# Reading a minibinder interface on a bacterial peroxiredoxin

The surface covered by this binder spans a loop running into a helix, a pair of strands rich in basic and hydrophobic side chains, and the side of a second helix. It belongs to a thioredoxin-dependent peroxiredoxin from Gammaproteobacteria. The binder is an 89-residue miniprotein that meets it with four strands and their loops. Every structure and every change in binding described here is predicted, not measured.

Target sequence: MEKLPEFDVAMTPDTRLSHDQVIGHRSIFYFYPKDSTPGCTREGRDFAAVHGELQRRGVQIYGVSRDSLKSHLNFQQKQELPFPLLSDPDETLCNAFGVIGEKNMYGRKVRGVIRSTFLFEHDGKLLREWRQVKVPGHVDAVIAALDELPDAAA

Starting binder: GLSIKYNEDYGYFIVLKDENGNLVVVQIMHNVSYKKVKKFAKKTEKIFNKYKGDKKKLRKELKKYKKEMIKEIKKDWPHDEVSIEVKVK

The two are predicted to dock like this:
Amino acid sequence: MEKLPEFDVAMTPDTRLSHDQVIGHRSIFYFYPKDSTPGCTREGRDFAAVHGELQRRGVQIYGVSRDSLKSHLNFQQKQELPFPLLSDPDETLCNAFGVIGEKNMYGRKVRGVIRSTFLFEHDGKLLREWRQVKVPGHVDAVIAALDELPDAAA
Amino acid sequence: GLSIKYNEDYGYFIVLKDENGNLVVVQIMHNVSYKKVKKFAKKTEKIFNKYKGDKKKLRKELKKYKKEMIKEIKKDWPHDEVSIEVKVK
């Protein structure tokens, strides 16, 4: 993947986001398996802790999972996530980013979102990607990657 | 025997396997405490041991218990969408 894919998906609280509305700002899309789970709660809170810094840098952030918009609103409220969540129950966005995987876990086939993060330039060019993310230290690595880039003045 | 496994991406797994190849796996994707997962695992083990000779009845009883586990979790998180999946082999 070299650029932001085309999409139109439901976004908290009660609207939609299309790919053309993302153009004009650097953006972060982080994909996670499921609302109201420990890893996803920690990751969301880690991004929340740096949200003020992201806003100061003009960087937009979106969390993405296959959960319903209703689930997202509940999760966002409980965890005090200050950024929008995108609802992808039909996996259109997940498939465009190639983040659906399958694993045999203890004799059970588990299919779902592979934790991943993508950073895009204001024009939609892919700047960085992280696949198969482990939550500890991840948000610090994203901030460090932003520090390595020129400022997004345009 | 009974084991409880944890994965930060896929949640808790209650795994029951015997020497005859009977297998039950219960996947719980939720912020539920380990203490409560242990309680679920003990009851799931009782169901496994009682019904493993009849897979049709084992599946039926585990489907019934799945609903009970969801109700128990929703006592503390009434607005959460809870995912529990059961595999019987």
């Amino acid at each position: 993947m070299e650029k932001l894919p085309e999409f139109d998906v439901a976004m908290t609280p009660d609207t939609r986001l299309s790919h053309d509305q993302v153009i004009g700002h650097r953006s972060i899309f982080y994909f996670y398996p499921k609302d109201s789970t420990p890893g996803c709660t920690r990751e969301g809170r880690d991004f929340a802790a740096v949200h003020g810094e992201l806003q100061r840098r003009g960087v937009q952030i979106y969390g993405v999972s296959r959960d319903s918009l209703k689930s997202h609103l509940n999760f966002q409220q409980k965890q005090e996530l200050p950024f929008p969540l995108l609802s992808d129950p039909d996996e259109t966005l997940c498939n465009a980013f190639g983040v659906i995987g399958e694993k045999n876990m203890y004799g059970r086939k588990v299919r779902g979102v592979i934790r991943s993060t993508f950073l895009f330039e204001h024009d939609g060019k892919l700047l960085r990607e992280w696949r198969q993310v482990k939550v500890p230290g991840h948000v610090d690595a994203v901030i460090a990657a932003l520090d390595e880039l020129p400022d997004a003045a345009a | 025997g009974l084991s409880i496994k944890y994965n930060e991406d896929y949640g808790y797994f209650i795994v029951l396997k015997d020497e005859n190849g009977n297998l039950v796996v219960v996947q719980i994707m939720h912020n539920v405490s380990y203490k409560k997962v242990k309680k679920f695992a003990k009851k799931t083990e009782k169901i496994f041991n009682k019904y493993k000779g009849d897979k049709k009845k084992l599946r039926k009883e585990l489907k019934k218990y799945k609903k009970e586990m969801i109700k128990e979790i929703k006592k503390d998180w009434p607005h959460d969408e809870v995912s529990i999946e059961v595999k019987v082999k």

On the target, the loop and first helix run from P33 to T41, the strands and their turn from K103 to V110, and the second helix presents S71, N74 and K78. Neighboring loops supply R115 and V133 to P136. Each variant is compared with the parent sequence, meaning the best design up to that point.

## 1. N31→S

In the N31→S variant, the predicted bond with the target is weaker than in the parent sequence. The binder's N31 sits in a loop, where it lies against the target's S36, T37 and P38 and hydrogen-bonds to the S36 backbone and to T41.

Serine keeps the bonds to S36 and still touches P38, but loses T37 and T41. Elsewhere, the binder's E8 loses its hydrogen bond to the target's V135 backbone. Serine is probably too short to span this site, so N31 stays.

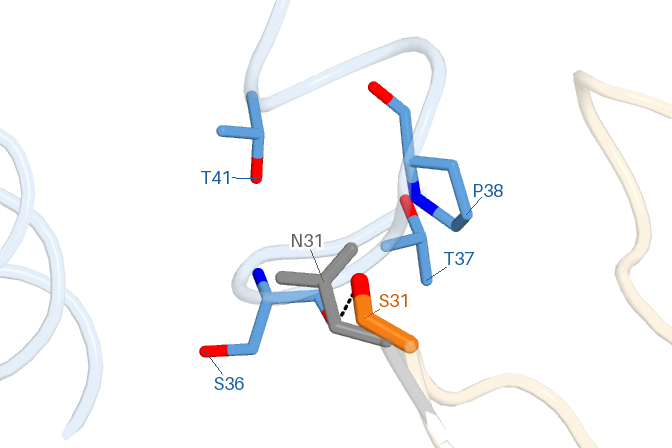
N31→S beside target residues S36, T37, P38 and T41, with the old side chain in gray, the new one in orange and the target's residues in blue. Only one of the repeated predictions is pictured each time, with dashes for its possible hydrogen bonds; the text goes by what most predictions agree on, which may be fewer bonds.

## 2. N7→H/N31→I

Computed scoring places N7→H/N31→I far below the parent sequence. Histidine, in the binder's first strand, touches the target's M105 just as asparagine does. Isoleucine at 31 keeps the backbone-to-backbone bond with the target's S36 and rests against S36 to P38, but its hydrocarbon side chain cannot hydrogen-bond to S36 or T41.

Those missing bonds are a plausible cause, though the histidine may share the blame. Neither substitution is kept.

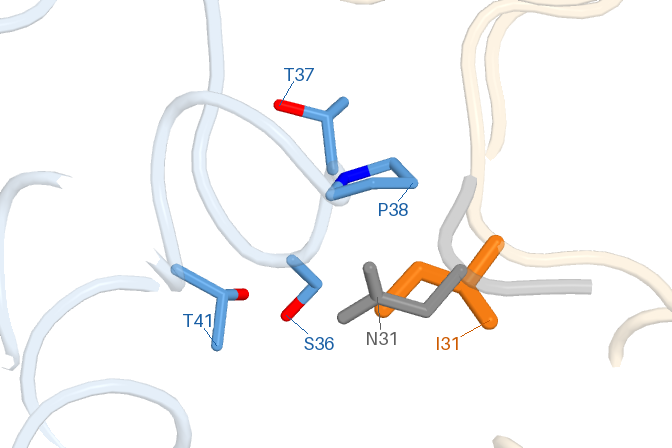
N31→I with target residues S36, T37, P38 and T41.

## 3. E8→D

The E8→D variant is a keeper, predicted to bind the target better. In this binder loop, glutamate reaches the target's V135 and hydrogen-bonds to its backbone. Aspartate, one methylene shorter, gives that up and settles against the target's G39, while the backbone at position 8 still bonds to the target's R115. The binder's Y10 also gains contact with the target's K103 and M105.

The charge is unchanged, so the likely benefit is a closer fit of the loop. D8 joins the parent sequence.

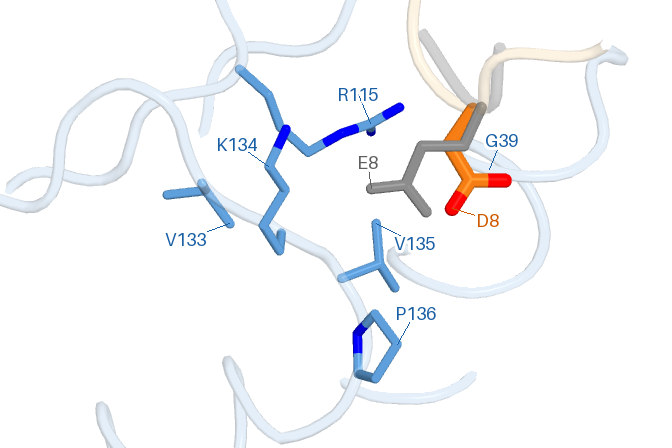
E8→D with target residues G39, R115 and V133 to P136.

## 4. N31→F

If N31→F is introduced into the binder, binding is expected to weaken sharply. The ring covers the target's S36, T37, P38 and T41, and the binder's H30 and D80 pick up contacts with S36. However, the side-chain hydrogen bonds to S36 and T41 are gone.

Since this substitution comes alone, it suggests that covering the patch is no substitute for pairing with its polar groups. The parent keeps N31.

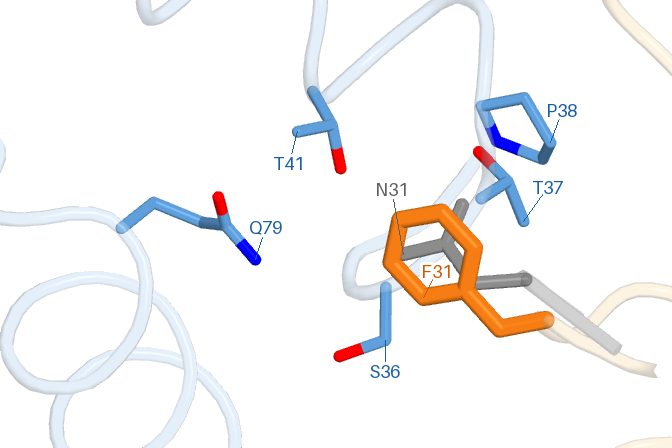
N31→F with target residues S36, T37, P38, T41 and Q79.

## 5. D8→T

D8→T appears detrimental to predicted binding. Threonine only grazes the target's G39 and R115, where aspartate has a close contact and a backbone hydrogen bond. Farther away, the binder's E81 loses its backbone bond to the target's K34.

Threonine is neutral and branches next to the backbone, and either feature could unsettle a loop lying beside an arginine. D8 stays.

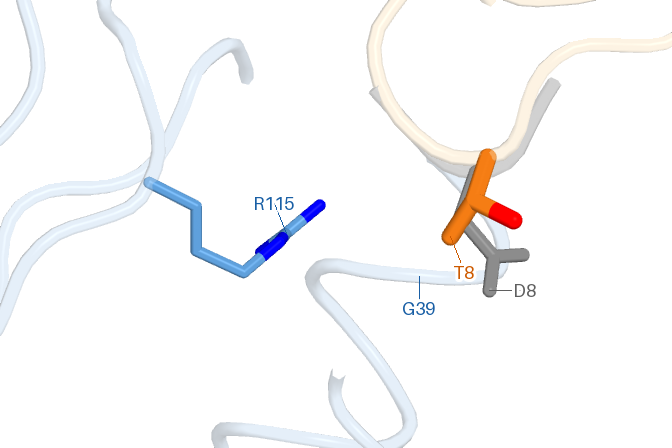
D8→T with target residues G39 and R115.

## 6. V15→A/E81→Y

In the V15→A/E81→Y variant, the modelled bond with the target is far weaker than in the parent sequence. The binder's V15, in the second strand, normally rests against the target's Y106. Its E81, in a loop, hydrogen-bonds to the target's K34 and S68 and touches S71.

The variant cannot be placed reliably on the target, so there are no new contacts to read. Lost hydrophobic contact, a crowding tyrosine or both could be responsible. Both substitutions are discarded.

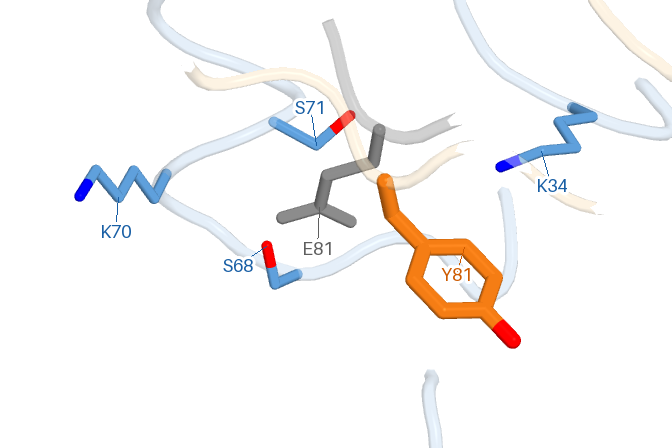
E81→Y with target residues K34, S68, K70 and S71.

## 7. H79→Y/E85→R

The prediction puts H79→Y/E85→R about level with the parent sequence. Binder loop position 79 only brushes the target's N74, whether it holds histidine or tyrosine. Position 85, in the fourth strand, lies against the target's R108, and arginine keeps that contact while bringing like charges together.

One might expect a penalty for this charge reversal. Its absence hints that position 85 is tolerant, although the two substitutions could offset each other. The parent is unchanged.

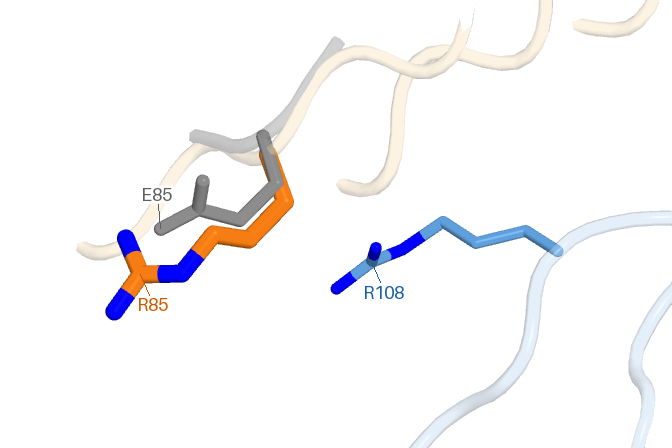
E85→R with target residue R108.

## 8. E81→A

The E81→A variant brings no real gain or loss in predicted binding. Alanine gives up the hydrogen bonds to the target's K34 and S68 and barely reaches S71, but it also removes a negative charge from beside the target's D67. The binder's Q27 and D80 gain contacts with the target's V110 and S36, respectively.

These effects may roughly cancel. Glutamate is evidently dispensable here, so its removal alone is unlikely to explain variant 6. With nothing gained, E81 remains.

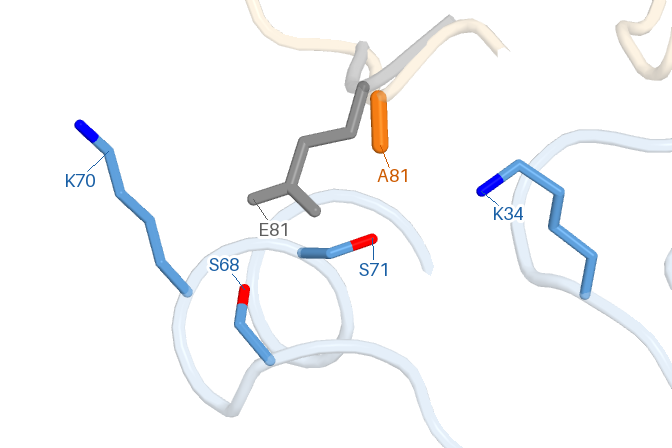
E81→A with target residues K34, S68, K70 and S71.

## 9. Y10→D/E85→F

With Y10→D/E85→F in the binder, binding to the target is predicted to improve. In the second strand, Y10 lies across the target's K103, M105 and V110, and aspartate trades that broad contact for a salt bridge with K103. Phenylalanine at 85 rests against the target's R108, as glutamate does. The binder's V25 gains contact with the target's Y106, while its N7 leaves M105.

The salt bridge is an attractive explanation, but an aromatic ring can also interact well with arginine, and this variant cannot separate the two. Both substitutions enter the parent sequence.

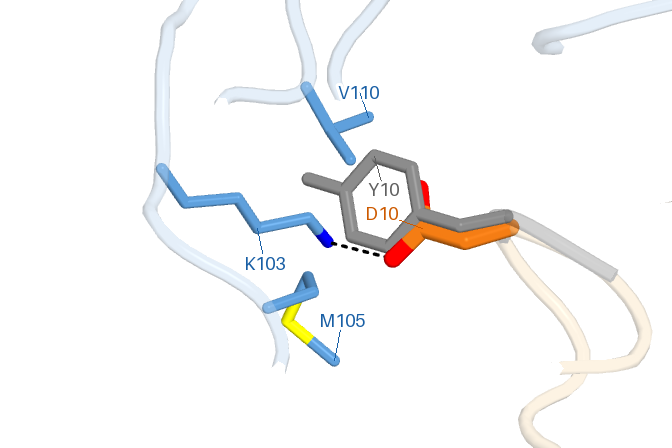
Y10→D with target residues K103, M105 and V110.

## 10. D8→E

D8→E appears to reduce predicted binding. Restoring glutamate recovers the contact and hydrogen bond with the target's V135 and keeps the backbone bond to R115, but loses the contact with G39.

This mirrors variant 3 in a new background. The shorter acid seems to fit better even though the longer one offers an extra hydrogen bond, and D8 is retained.

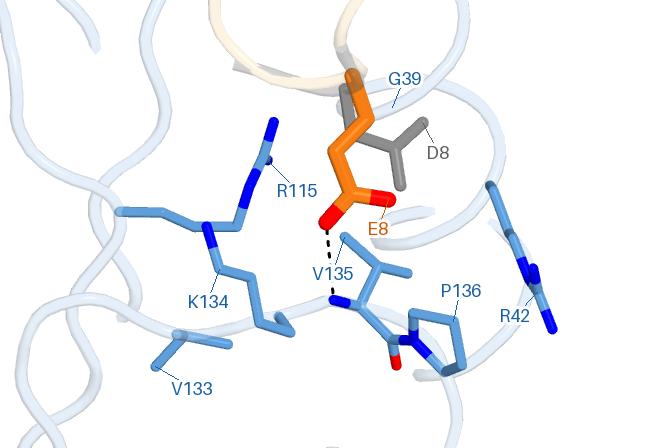
D8→E with target residues G39, R42, R115 and V133 to P136.

## 11. D10→Q/N31→W

In the D10→Q/N31→W variant, the computed bond with the target is much weaker than in the parent sequence. Glutamine touches the target's M105 and V110 but has no charge for the salt bridge with K103. Tryptophan behaves like phenylalanine at 31, covering the target's S36 to P38 and T41 without asparagine's side-chain hydrogen bonds.

Either loss could matter, though variant 4 shows that an aromatic residue at 31 can be very costly by itself. Neither substitution goes forward.

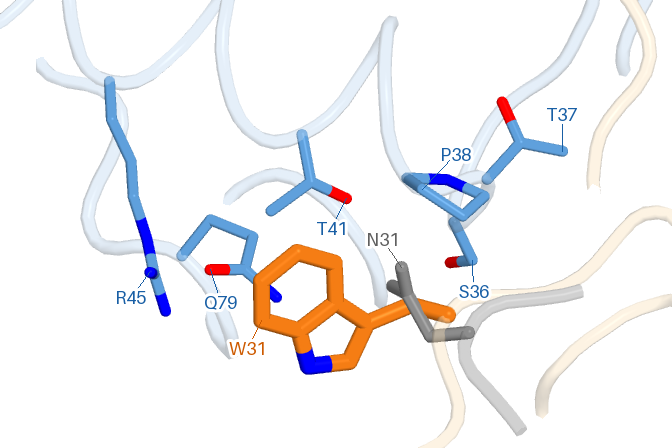
N31→W with target residues S36, T37, P38, T41, R45 and Q79.

## 12. F85→A

In the calculation, F85→A comes out roughly even with the parent sequence. Removing the ring leaves the binder with only a glancing contact between position 85 and the target's R108, at little apparent cost.

This fits the tolerance seen in variant 7 and points, indirectly, to D10 as the more useful part of variant 9. F85 stays, since alanine offers no advantage.

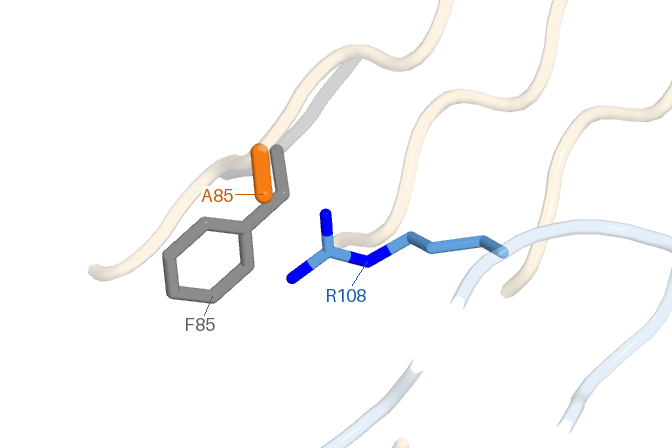
F85→A with target residue R108.

## 13. Q27→E

The Q27→E variant is one to drop, predicted to bind far worse. In the binder's third strand, Q27 hydrogen-bonds to the target's R108. Glutamate forms a salt bridge there and touches M105, which sounds favorable.

However, the binder's K5, F13 and V25 lose their contacts with the target's Y106, V110 and R108, respectively. A charge may be expensive to bury in this partly hydrophobic area, or the new pairing may pull the surfaces out of alignment. The parent keeps Q27.

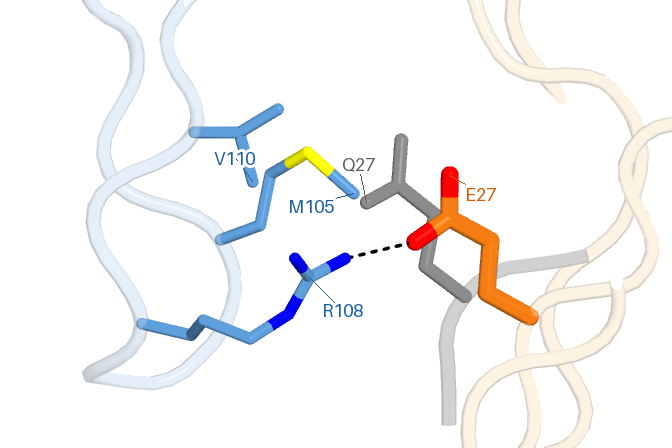
Q27→E with target residues M105, R108 and V110.

## 14. M29→I/N31→S

If M29→I/N31→S is introduced, modelled binding falls steeply. The binder's M29, in the third strand, normally lies against the target's K34, near the site that N31 occupies. No trustworthy arrangement of the complex emerges for this variant, so its contacts cannot explain the result.

Serine alone does less harm in variant 1, which suggests that isoleucine adds to the damage, although the parent has changed since then. Both are rejected.

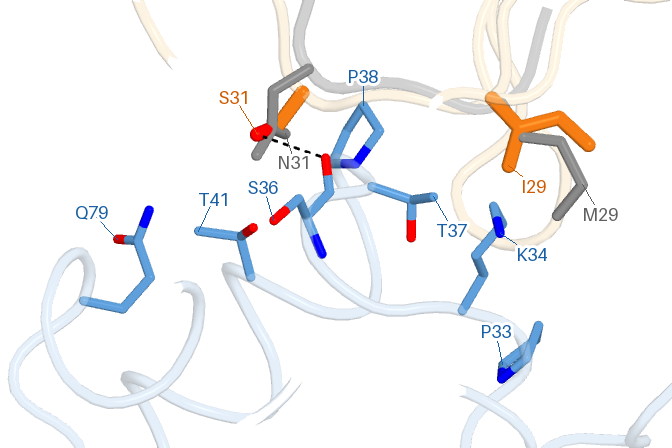
M29→I/N31→S with target residues P33, K34, S36, T37, P38, T41 and Q79.

## 15. M29→L

M29→L appears strongly detrimental to predicted binding. Leucine keeps methionine's contact with the target's K34 and adds T37, but the rest of the interface shifts. The binder's D8 exchanges its backbone bond to the target's R115 for one to G39, and its K5 and F13 lose the target's Y106 and V110, respectively.

Methionine is unbranched and flexible, and it may fit where the branched leucine and isoleucine disturb the binder's seating. M29 stays.

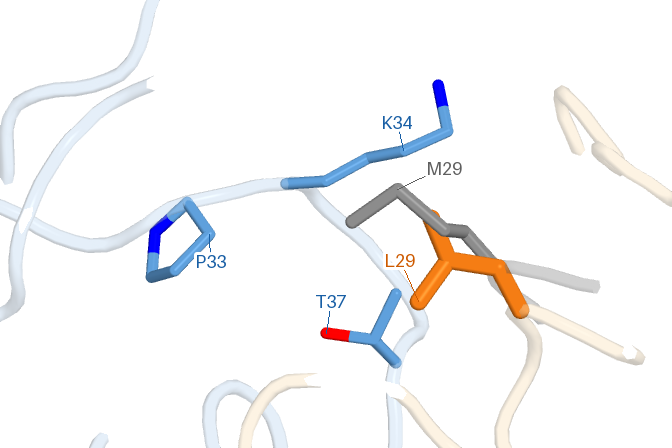
M29→L with target residues P33, K34 and T37.

## 16. D9→E/H79→W

In the D9→E/H79→W variant, the bond with the target is expected to be far weaker than in the parent sequence. In the binder's loop, D9 forms a salt bridge with the target's R115, whereas the longer glutamate pairs with K134 instead. Tryptophan at 79 lies against the target's N74 and bonds to it through the backbone. The binder's Q27 and S83 also gain interactions with the target's R108 and K34, respectively.

Losing the R115 pairing is a reasonable suspect, but the bulky tryptophan cannot be excluded. Neither substitution is kept.

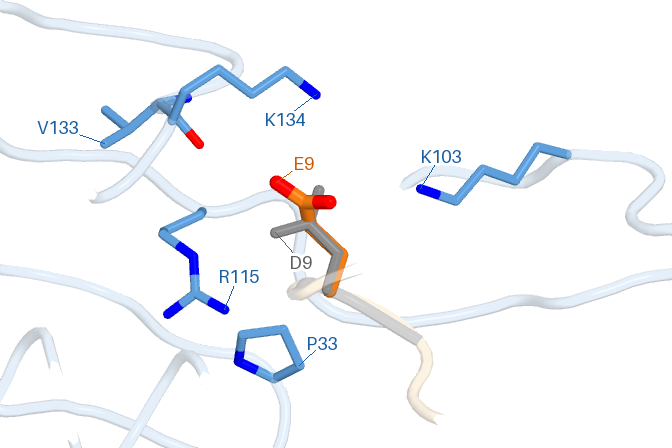
D9→E with target residues P33, K103, R115, V133 and K134.

## What this target wants from a binder

The best design is variant 9, which carries E8→D/Y10→D/E85→F relative to the start. It is predicted to bind better than the starting binder, and its interface is modelled with confidence.

Final binder: GLSIKYNDDDGYFIVLKDENGNLVVVQIMHNVSYKKVKKFAKKTEKIFNKYKGDKKKLRKELKKYKKEMIKEIKKDWPHDEVSIFVKVK

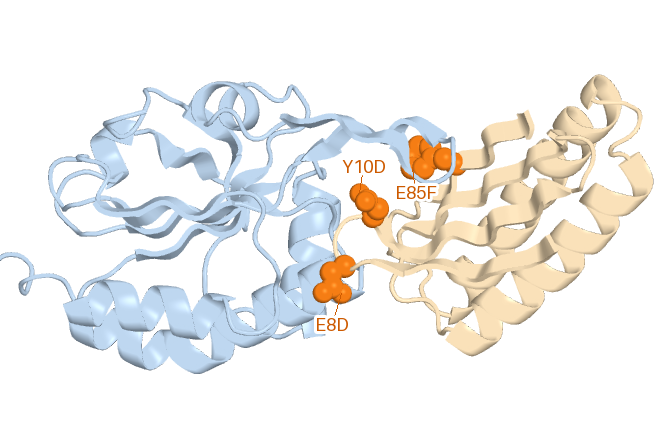
The final complex, with the target in pale blue, the binder in pale orange and the side chains that differ from the start as orange spheres.

The predictions favor asparagine at binder position 31, where a compact polar side chain can bond to both the S36 backbone and T41 of the target. They also favor a run of short acids, with D8 against the target's G39, D9 paired with R115 and D10 paired with K103. The evidence is direct for D8, while D9 and D10 are only changed alongside other positions.

In the binder's third strand, the predictions favor neutral Q27 facing the target's R108 and flexible M29 against K34. The binder's F13, V15 and V25 provide hydrophobic contact around the target's Y106, though none is tested alone. Positions 81 and 85 both accept alanine and appear to contribute little.

The substitutions to avoid, on these predictions, are serine or large hydrophobic residues at 31, glutamate or threonine at 8, a negative charge at 27 and branched side chains at 29. A new contact or salt bridge is no guarantee of better predicted binding, so judge each substitution by what it does to the whole interface.